Changing a nanobody against flagellar assembly factor FliW

Target, flagellar assembly factor FliW: MQISTKFFGDIIIQEENIIYFNEGIPGLDEYKRFVILDIEDTNLKCLQSIDEREIAFLIINPWDYFKDYEIELTDEEVNYLGIKDYKDVIVYNVVTVRKDKITVNLLAPIVININNMNAKQIILNEKKYNIRQEIPCLF

Starting nanobody, numbered sequentially along its chain: QLQLVESGGGLVQAGGSMRLSCAASRNIEFTATGWHRQAPGKQRELVAKISFDFTYYADSVKGRFTISRDNTKNTVYLQMNSLKVEDTAVYYCAAWNQKTKTYYWGQGTQVTVSS

Predicted structure:
């Protein structure tokens, strides 16, 4: 199917790659269908709404920058996402580009079950993780 | 594979201005892209770079050169003002490949500043 994207114009996606946020993303609960797009030659990916071109987020694999990053899912979160084996879980964190820095929301990872393509942005109980954790400028 | 093509070089009088362009074969909005230069008999040196909205300039060009990007044209520009004879060099566009930790290079464009 063809979709409009924020950064890459119109592209063709496969329906099996659609990721479902059944409750939406906090603050944007009407947008439930997303695709993850690679950004060539970078550690970045784009989480793109398939329904609205302007709804897109830059995301990273947190272990590219934070080797000791840990997430613990509650039993409710595990059941909600249908997780049976943690090898089927993918984690991304949203990045924000500011004038002179790039920050990562480590408190609220996006968790995806690749078996059913269900996803949720969760809020960790860990008090040590920052919503605006700085990372080195890309270069 | 990313291709980079420079244009806009040539001969200019000292104190003059020139704009270089680097056309990329795909979107470079999130790719660190910049300009290096190599004067005769010298090593290639970084002049300016842009990544997202971050810019960096070598001390020798600060205040005189401005890097910018037009994402609709996949093009990076180097506006060079108050040119000096020591700015004479071949100017190369370069883009960083974070996956391989290497640069893509353009073919270069000659800039010659005469007194």
């Amino acid at each position: 199917m063809q979709i409009s994207t924020k950064f890459f114009g119109d592209i063709i996606i496969q329906e099996e790659n659609i990721i479902y946020f059944n409750e939406g993303i906090p603050g944007l609960d009407e947008y439930k269908r997303f695709v993850i797009l690679d950004i060539e030659d970078t550690n970045l990916k784009c989480l793109q709404s398939i329904d609205e071109r302007e709804i897109a987020f830059l995301i990273i694999n947190p272990w590219d920058y934070f080797k000791d990053y840990e997430i613990e899912l509650t039993d409710e979160e595990v059941n909600y996402l249908g997780i049976k084996d943690y090898k089927d879980v993918i984690v991304y964190n949203v990045v924000t580009v500011r004038k002179d820095k790039i920050t990562v929301n480590l408190l609220a990872p996006i968790v995806i079950n690749i078996n059913n393509m269900n996803a949720k942005q969760i809020i960790l109980n860990e008090k040590k993780y920052n919503i605006r954790q700085e990372i080195p400028c890309l270069f | 594979q990313l291709q980079l093509v420079e244009s806009g070089g040539g001969l200019v009088q000292a104190g003059g201005s020139m704009r270089l362009s680097c056309a990329a074969s795909r979107n470079i909005e999130f790719t660190a892209t910049g300009w290096h230069r190599q004067a005769p008999g010298k090593q290639r040196e970084l002049v300016a770079k842009i990544s997202f909205d971050f810019t960096y300039y070598a001390d020798s060009v600060k205040g005189r050169f401005t890097i910018s990007r037009d994402n609709t044209k996949n093009t990076v520009y180097l506006q060079m003002n108050s040119l000096k004879v020591e700015d004479t060099a071949v100017y190369y566009c370069a883009a960083w490949n974070q996956k391989t930790k290497t640069y893509y290079w353009g073919q270069g464009t000659q800039v010659t500043v005469s007194s």

Every structure and every effect on binding described here is a computed estimate, presumably reasonable but never measured.

Design 1. Is Q98H, in the binder's CDR3, bad news for binding?

Result: Yes, it is predicted to be bad news. Binder Gln98 makes a backbone-to-backbone hydrogen bond with target Asp41, whereas with histidine the complex cannot be modelled reliably. Histidine has the same backbone groups, so that bond alone does not explain the decline. The starting design stays.

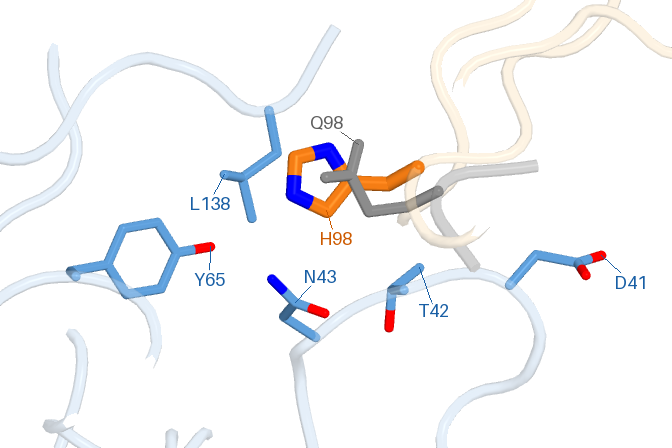
Q98H near target Asp41, Thr42 and Asn43, with the old side chain gray, the new one orange and target residues blue. The close-ups each come from a single predicted structure, whose polar contacts are dashed; the description keeps to bonds found in a majority of the models.

Design 2. Does the K99W variant retain less affinity for the target than the best design so far?

Result: Yes, it is predicted to retain less, and the change is dropped. Binder Lys99, in CDR3, lies against target Asp41, and the tryptophan variant has no dependable placement. A flexible, positive side chain probably suits this acidic loop better than a bulky neutral ring.

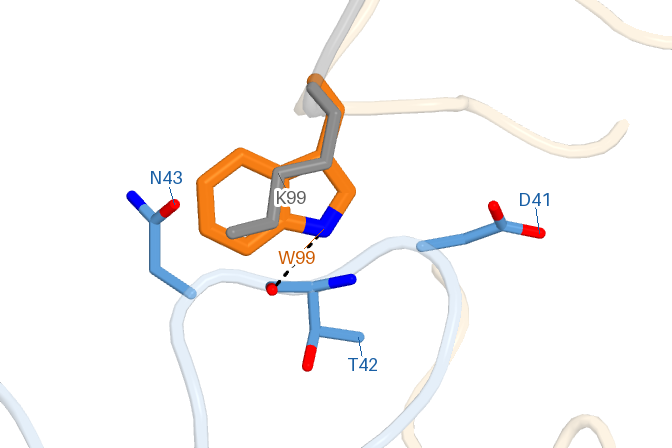
K99W beside target Asp41, Thr42 and Asn43.

Design 3. How should the variant with A32P and F54I rank against the best design so far?

Result: Above it in predicted binding. In the binder's CDR1, Ala32 touches target Phe139, while Pro32 meets Leu138. In CDR2, Phe54 lies along target Lys99, Asp100, Lys101 and Cys137, and Ile54 keeps all but Lys99. Proline may stiffen its loop and isoleucine may fit more neatly, but neither is tested alone. Both changes carry forward.

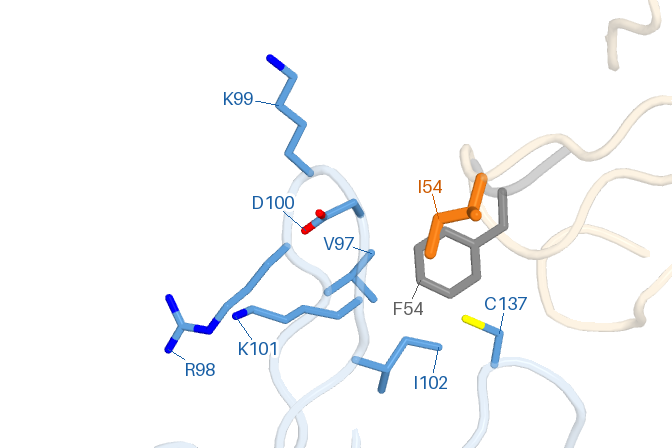
F54I among target Lys99, Asp100, Lys101 and Cys137.

Design 4. What verdict describes the binding consequence of T31S with F52N?

Result: Decline, predicted to be large. Binder Thr31 only grazes target Glu40 and Thr42, but binder Phe52 sits among the hydrophobic target residues Leu44, Leu58, Val97, Ile102 and Phe139. The variant yields no trustworthy complex. Putting a small polar amide in that greasy patch is the likelier cause, although the changes are not separated. Neither is kept.

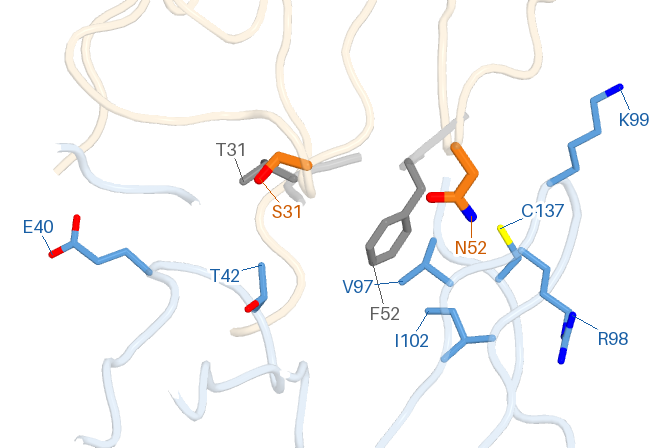
F52N and T31S with target Glu40, Thr42, Val97 and Ile102.

Design 5. Is S51G together with K99N bad news for binding?

Result: Yes, the prediction is unfavorable, and both are dropped. Binder Ser51, in CDR2, hydrogen-bonds to the backbone of target Cys137, and binder Lys99 rests against target Asp41. After the changes, the binder's position is uncertain. Glycine removes a hydroxyl and asparagine removes a positive charge, and either loss could matter.

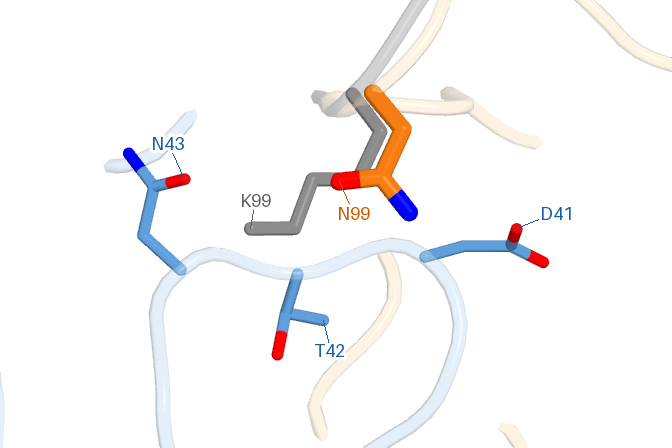
K99N next to target Asp41, Thr42 and Asn43.

Design 6. Does the F30T variant retain less affinity than the best design so far?

Result: Yes, it is expected to retain far less. Binder Phe30, in CDR1, nestles among target Phe7, Ile39, Leu44 and Leu58, and no convincing complex emerges with threonine. That side chain is presumably too short and too polar to fill this hydrophobic pocket. Phe30 stays.

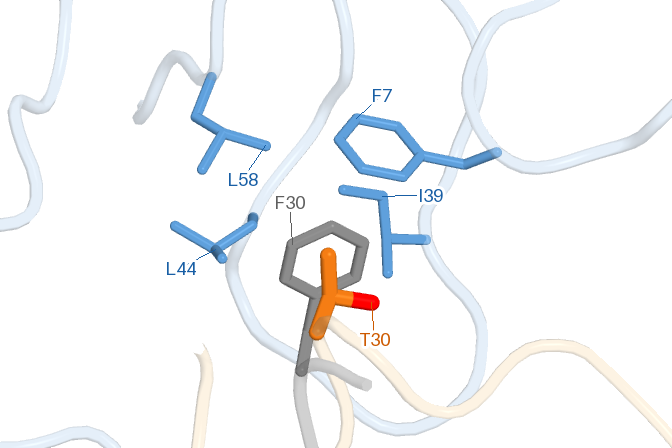
F30T among target Phe7, Ile39, Leu44 and Leu58.

Design 7. Where should the variant with E29Q and I54L rank against the best design so far?

Result: About level in computed binding. Binder Gln29 touches target Phe7 just as Glu29 does, suggesting that this contact needs no charge. Binder Leu54 keeps target Asp100 but loses Lys101 and Cys137. Elsewhere, binder Gln98 gains hydrogen bonds to target Tyr65 and the backbone of Asn43. Gains and losses may cancel, and neither change is adopted.

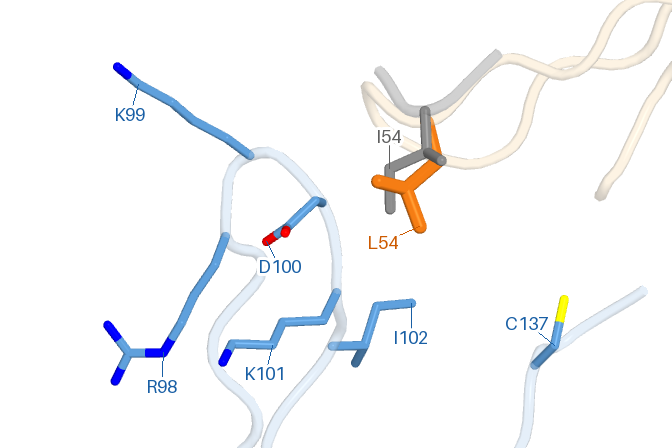
I54L near target Asp100, Lys101 and Cys137.

Design 8. What does Q98E do to binding?

Result: Improvement, as modelled. Like glutamine, binder Glu98 bonds backbone to backbone with target Asp41 and touches Phe139. The differences appear in the binder's CDR2: Lys49 gains a hydrogen bond to the backbone of target Phe139, Ser51 meets target Leu138, and Phe52 reaches target Cys137 as Ile54 leaves it. The glutamate's own contacts do not explain the gain, which may reflect a small shift in how the binder sits. Q98E carries forward.

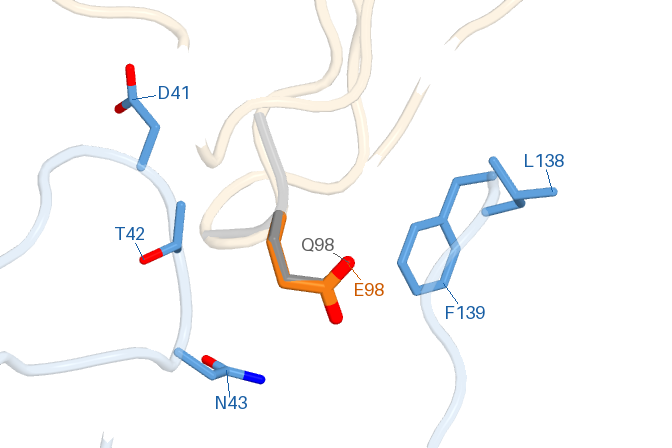
Q98E with target Asp41, Asn43 and Phe139.

Design 9. Is R26S combined with W96L bad news for binding?

Result: Yes, it is predicted to be very bad news. Binder Arg26, in CDR1, forms salt bridges with target Glu40 and Asp41, while Ser26 makes no lasting contact. Binder Trp96, in CDR3, lies against target Phe139, while Leu96 merely brushes Asp41 and Leu138. Binder Tyr103 also loses its hydrogen bond to the backbone of target Phe139. Charge pairing and aromatic contact vanish together, so their shares of the loss are unknown. Both changes are dropped.

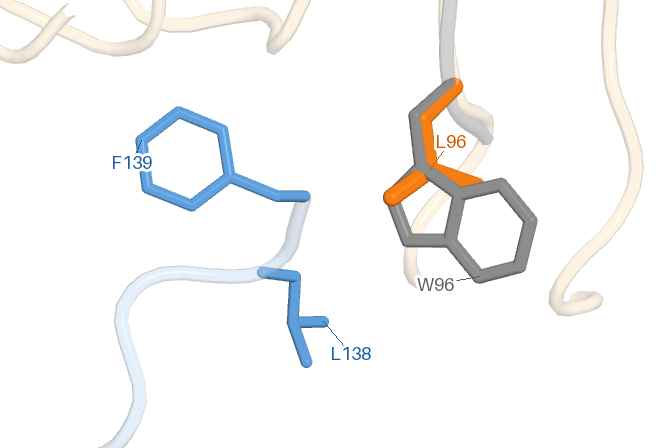
W96L beside target Leu138 and Phe139.

Design 10. Does the variant with F30W and F52Y retain less affinity than the best design so far?

Result: Yes, its predicted affinity is far lower. Binder Trp30 keeps the pocket contacts of Phe30 and adds target Phe8. Binder Tyr52 keeps target Leu44, Val97 and Ile102 but loses Cys137. Binder Ser51 also leaves target Leu138, and binder Tyr103 loses its bond to target Phe139. The larger rings may nudge the binder away from the target's C-terminal tail. Neither is kept.

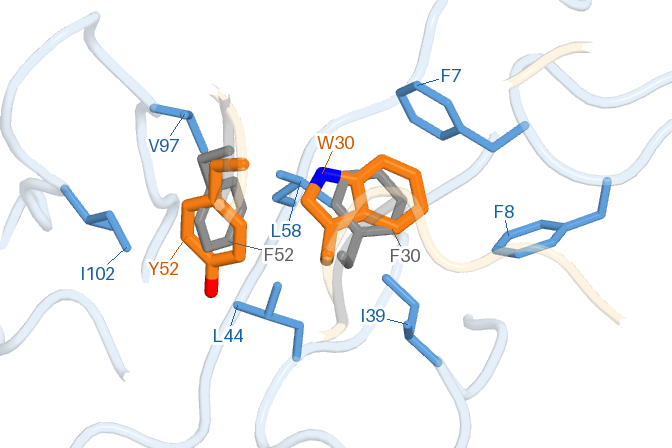
F30W and F52Y with target Phe7, Phe8, Leu44, Val97 and Ile102.

Design 11. How should F52Y alone rank against the best design so far?

Result: Below it in predicted binding, so Phe52 stays. The same contacts with target Cys137, Leu138 and Phe139 disappear as in design 10, so the tyrosine is enough to disturb them. Its hydroxyl is probably ill suited to the hydrophobic patch. The decline is smaller than with both changes, which suggests that F30W adds harm in that pairing despite its extra contact.

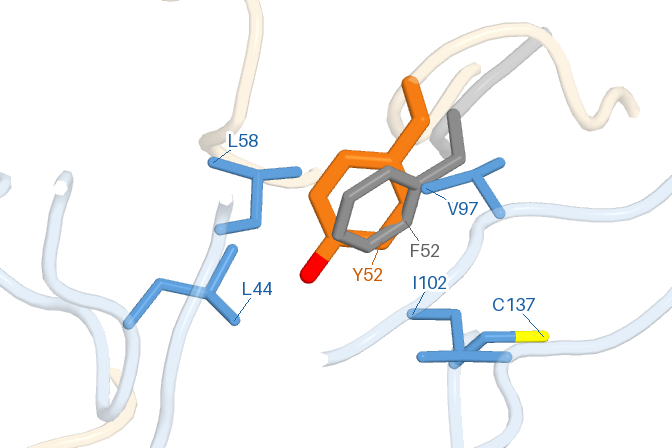
F52Y among target Leu44, Val97, Ile102 and Cys137.

Design 12. Which verdict sums up the binding consequence of N97Y?

Result: Decline, and a steep one by prediction. Binder Asn97, in CDR3, sits against target Asp41 and hydrogen-bonds to it. With tyrosine, no reliable arrangement is found. The short amide likely offers its hydrogen bond at a distance that a long aromatic side chain cannot match. The change is dropped.

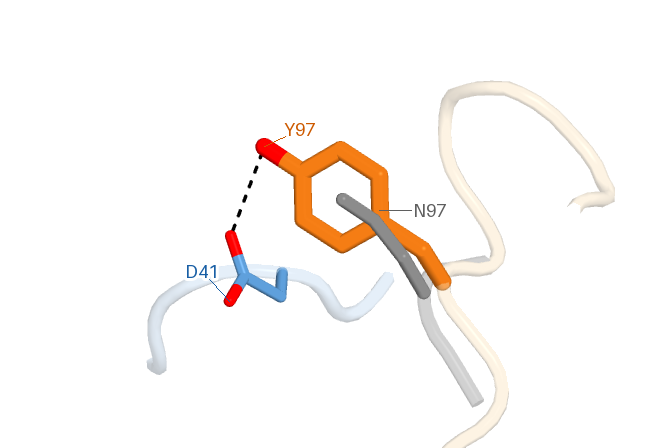
N97Y beside target Asp41.

Design 13. Is I54L with T100A bad news for binding?

Result: Yes, binding is expected to weaken, and neither change is kept. Binder Ile54 touches target Asp100, Lys101 and Leu138, whereas Leu54 touches target Lys99, Asp100 and Cys137. Binder Phe52 meanwhile loses target Cys137. Binder position 100, in CDR3, has no persistent contact either way. This points tentatively to the leucine, but design 7 includes it and comes out level, so its effect may depend on context, or T100A may act indirectly.

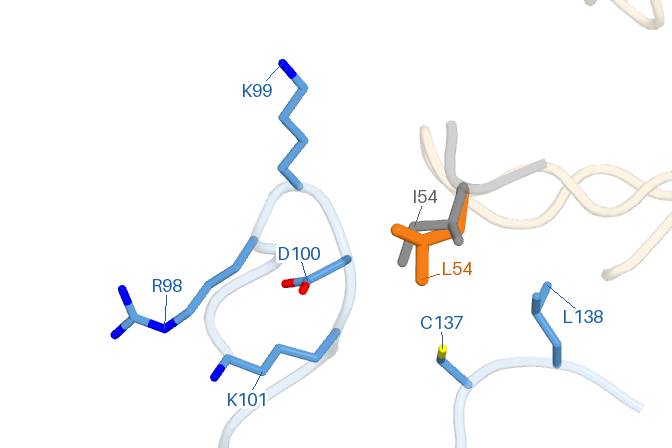
I54L with target Lys99, Asp100, Lys101, Cys137 and Leu138.

Design 14. Does the N27G variant retain less affinity than the best design so far?

Result: No, it is predicted to retain about the same. Binder Asn27, in CDR1, hydrogen-bonds to the backbone of target Phe7, while glycine makes no stable contact. Binder Glu29 also leaves Phe7, and binder Glu98 gains target Thr42. The lost contacts appear to be minor or easily offset. The best design so far is unchanged.

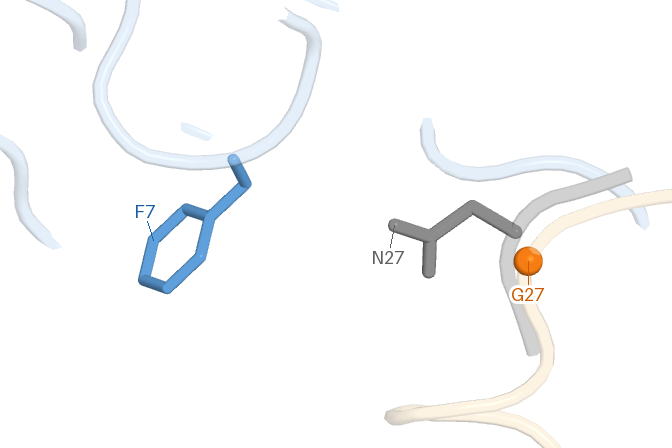
N27G near target Phe7.

Design 15. Where does T31L rank against the best design so far?

Result: Above it in modelled binding. Binder Thr31, in CDR1, only skims target Glu40 and Thr42, whereas Leu31 rests against Asp41. Binder Phe30 now reaches target Phe8, binder Ile54 regains target Cys137, and binder Phe52 trades target Leu44 and Cys137 for Leu58. Binder Lys49 loses its bond to target Phe139. The longer side chain may fill a gap beside the acidic loop and help seat its neighbors. T31L carries forward.

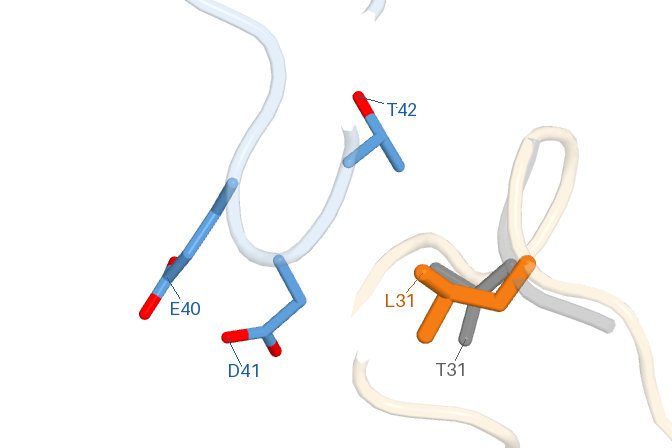
T31L alongside target Glu40, Asp41 and Thr42.

Design 16. With Leu31 now in the binder, what verdict describes the binding consequence of F52Y?

Result: Decline, this time predicted to be large. Binder Tyr52 keeps target Val97 and Ile102 and swaps Leu58 for Leu44 and Cys137. Binder Phe30 loses target Phe8, although binder Lys49 recovers its bond to target Phe139. Much of the rearrangement that accompanies Leu31 is thus undone. Tyrosine fares worse in both backgrounds, which again suggests that this patch dislikes a hydroxyl. Phe52 stays.

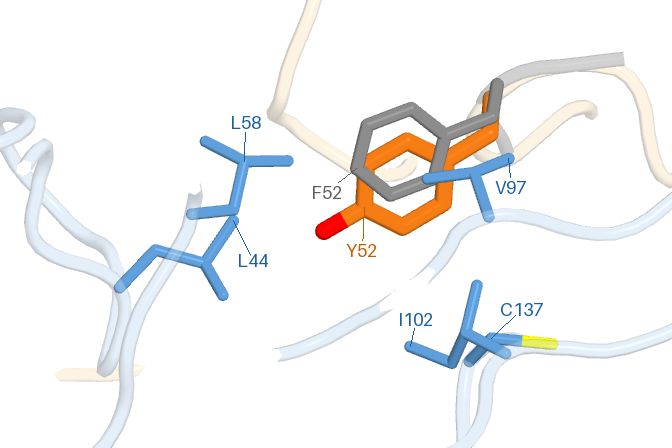
F52Y with target Leu44, Leu58, Val97, Ile102 and Cys137.

Design 17. Is Y56D bad news for binding?

Result: No, it is predicted to be neither good nor bad. Binder position 56, in CDR2, makes only glancing contact with target Leu138 as either tyrosine or aspartate. It probably lies too near the rim for even this large chemical change to matter much. The change is not adopted.

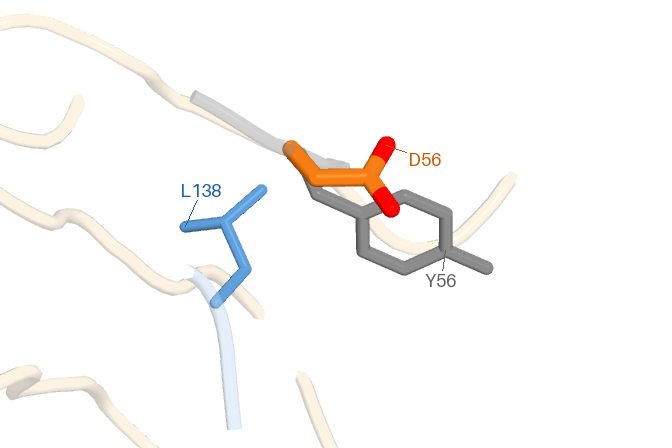
Y56D near target Leu138.

The best design overall is design 15, which carries T31L, A32P, F54I and Q98E. It is predicted to bind far better than the starting nanobody, and its interface is modelled with confidence.

Final sequence: QLQLVESGGGLVQAGGSMRLSCAASRNIEFLPTGWHRQAPGKQRELVAKISFDITYYADSVKGRFTISRDNTKNTVYLQMNSLKVEDTAVYYCAAWNEKTKTYYWGQGTQVTVSS

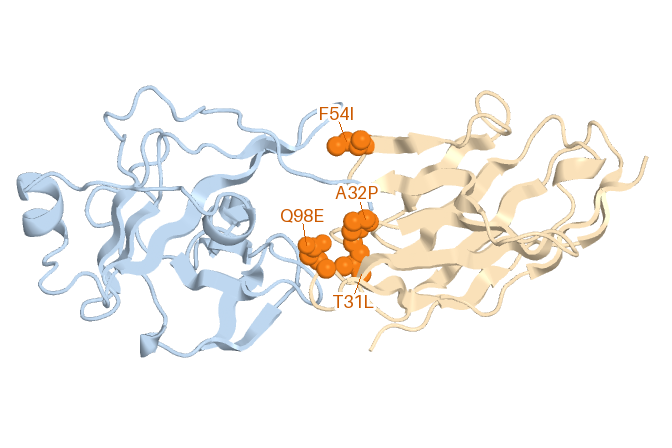
The whole final complex, with the target pale blue, the binder pale orange and the side chains that differ from the start as orange spheres.

Against FliW, the predictions favor phenylalanine at binder positions 30 and 52. Phe30 fills the pocket of target Phe7, Phe8, Ile39, Leu44 and Leu58, and Phe52 covers target Leu58, Val97 and Ile102. They also favor surrounding target Asp41 with a positive Arg26, hydrogen bonds from Asn97, Tyr104 and the backbone of Glu98, and close contact from Leu31 and Lys99, all on the binder. At position 98, glutamate fares better than glutamine, and histidine worse.

The target's tail, Cys137 to Phe139, is met in the favored design by the binder's nonpolar Pro32 and Ile54, aromatic Trp96 and Tyr103, and hydrogen-bonding Ser51, although none of these is tested alone. Binder positions 27, 29 and 56 look more forgiving.

The predictions disfavor small polar residues at binder positions 30 and 52, tyrosine at 52, bulky rings at 97 or 99, the joint loss of Arg26 and Trp96, and probably tryptophan at 30, even though it reaches more of the target.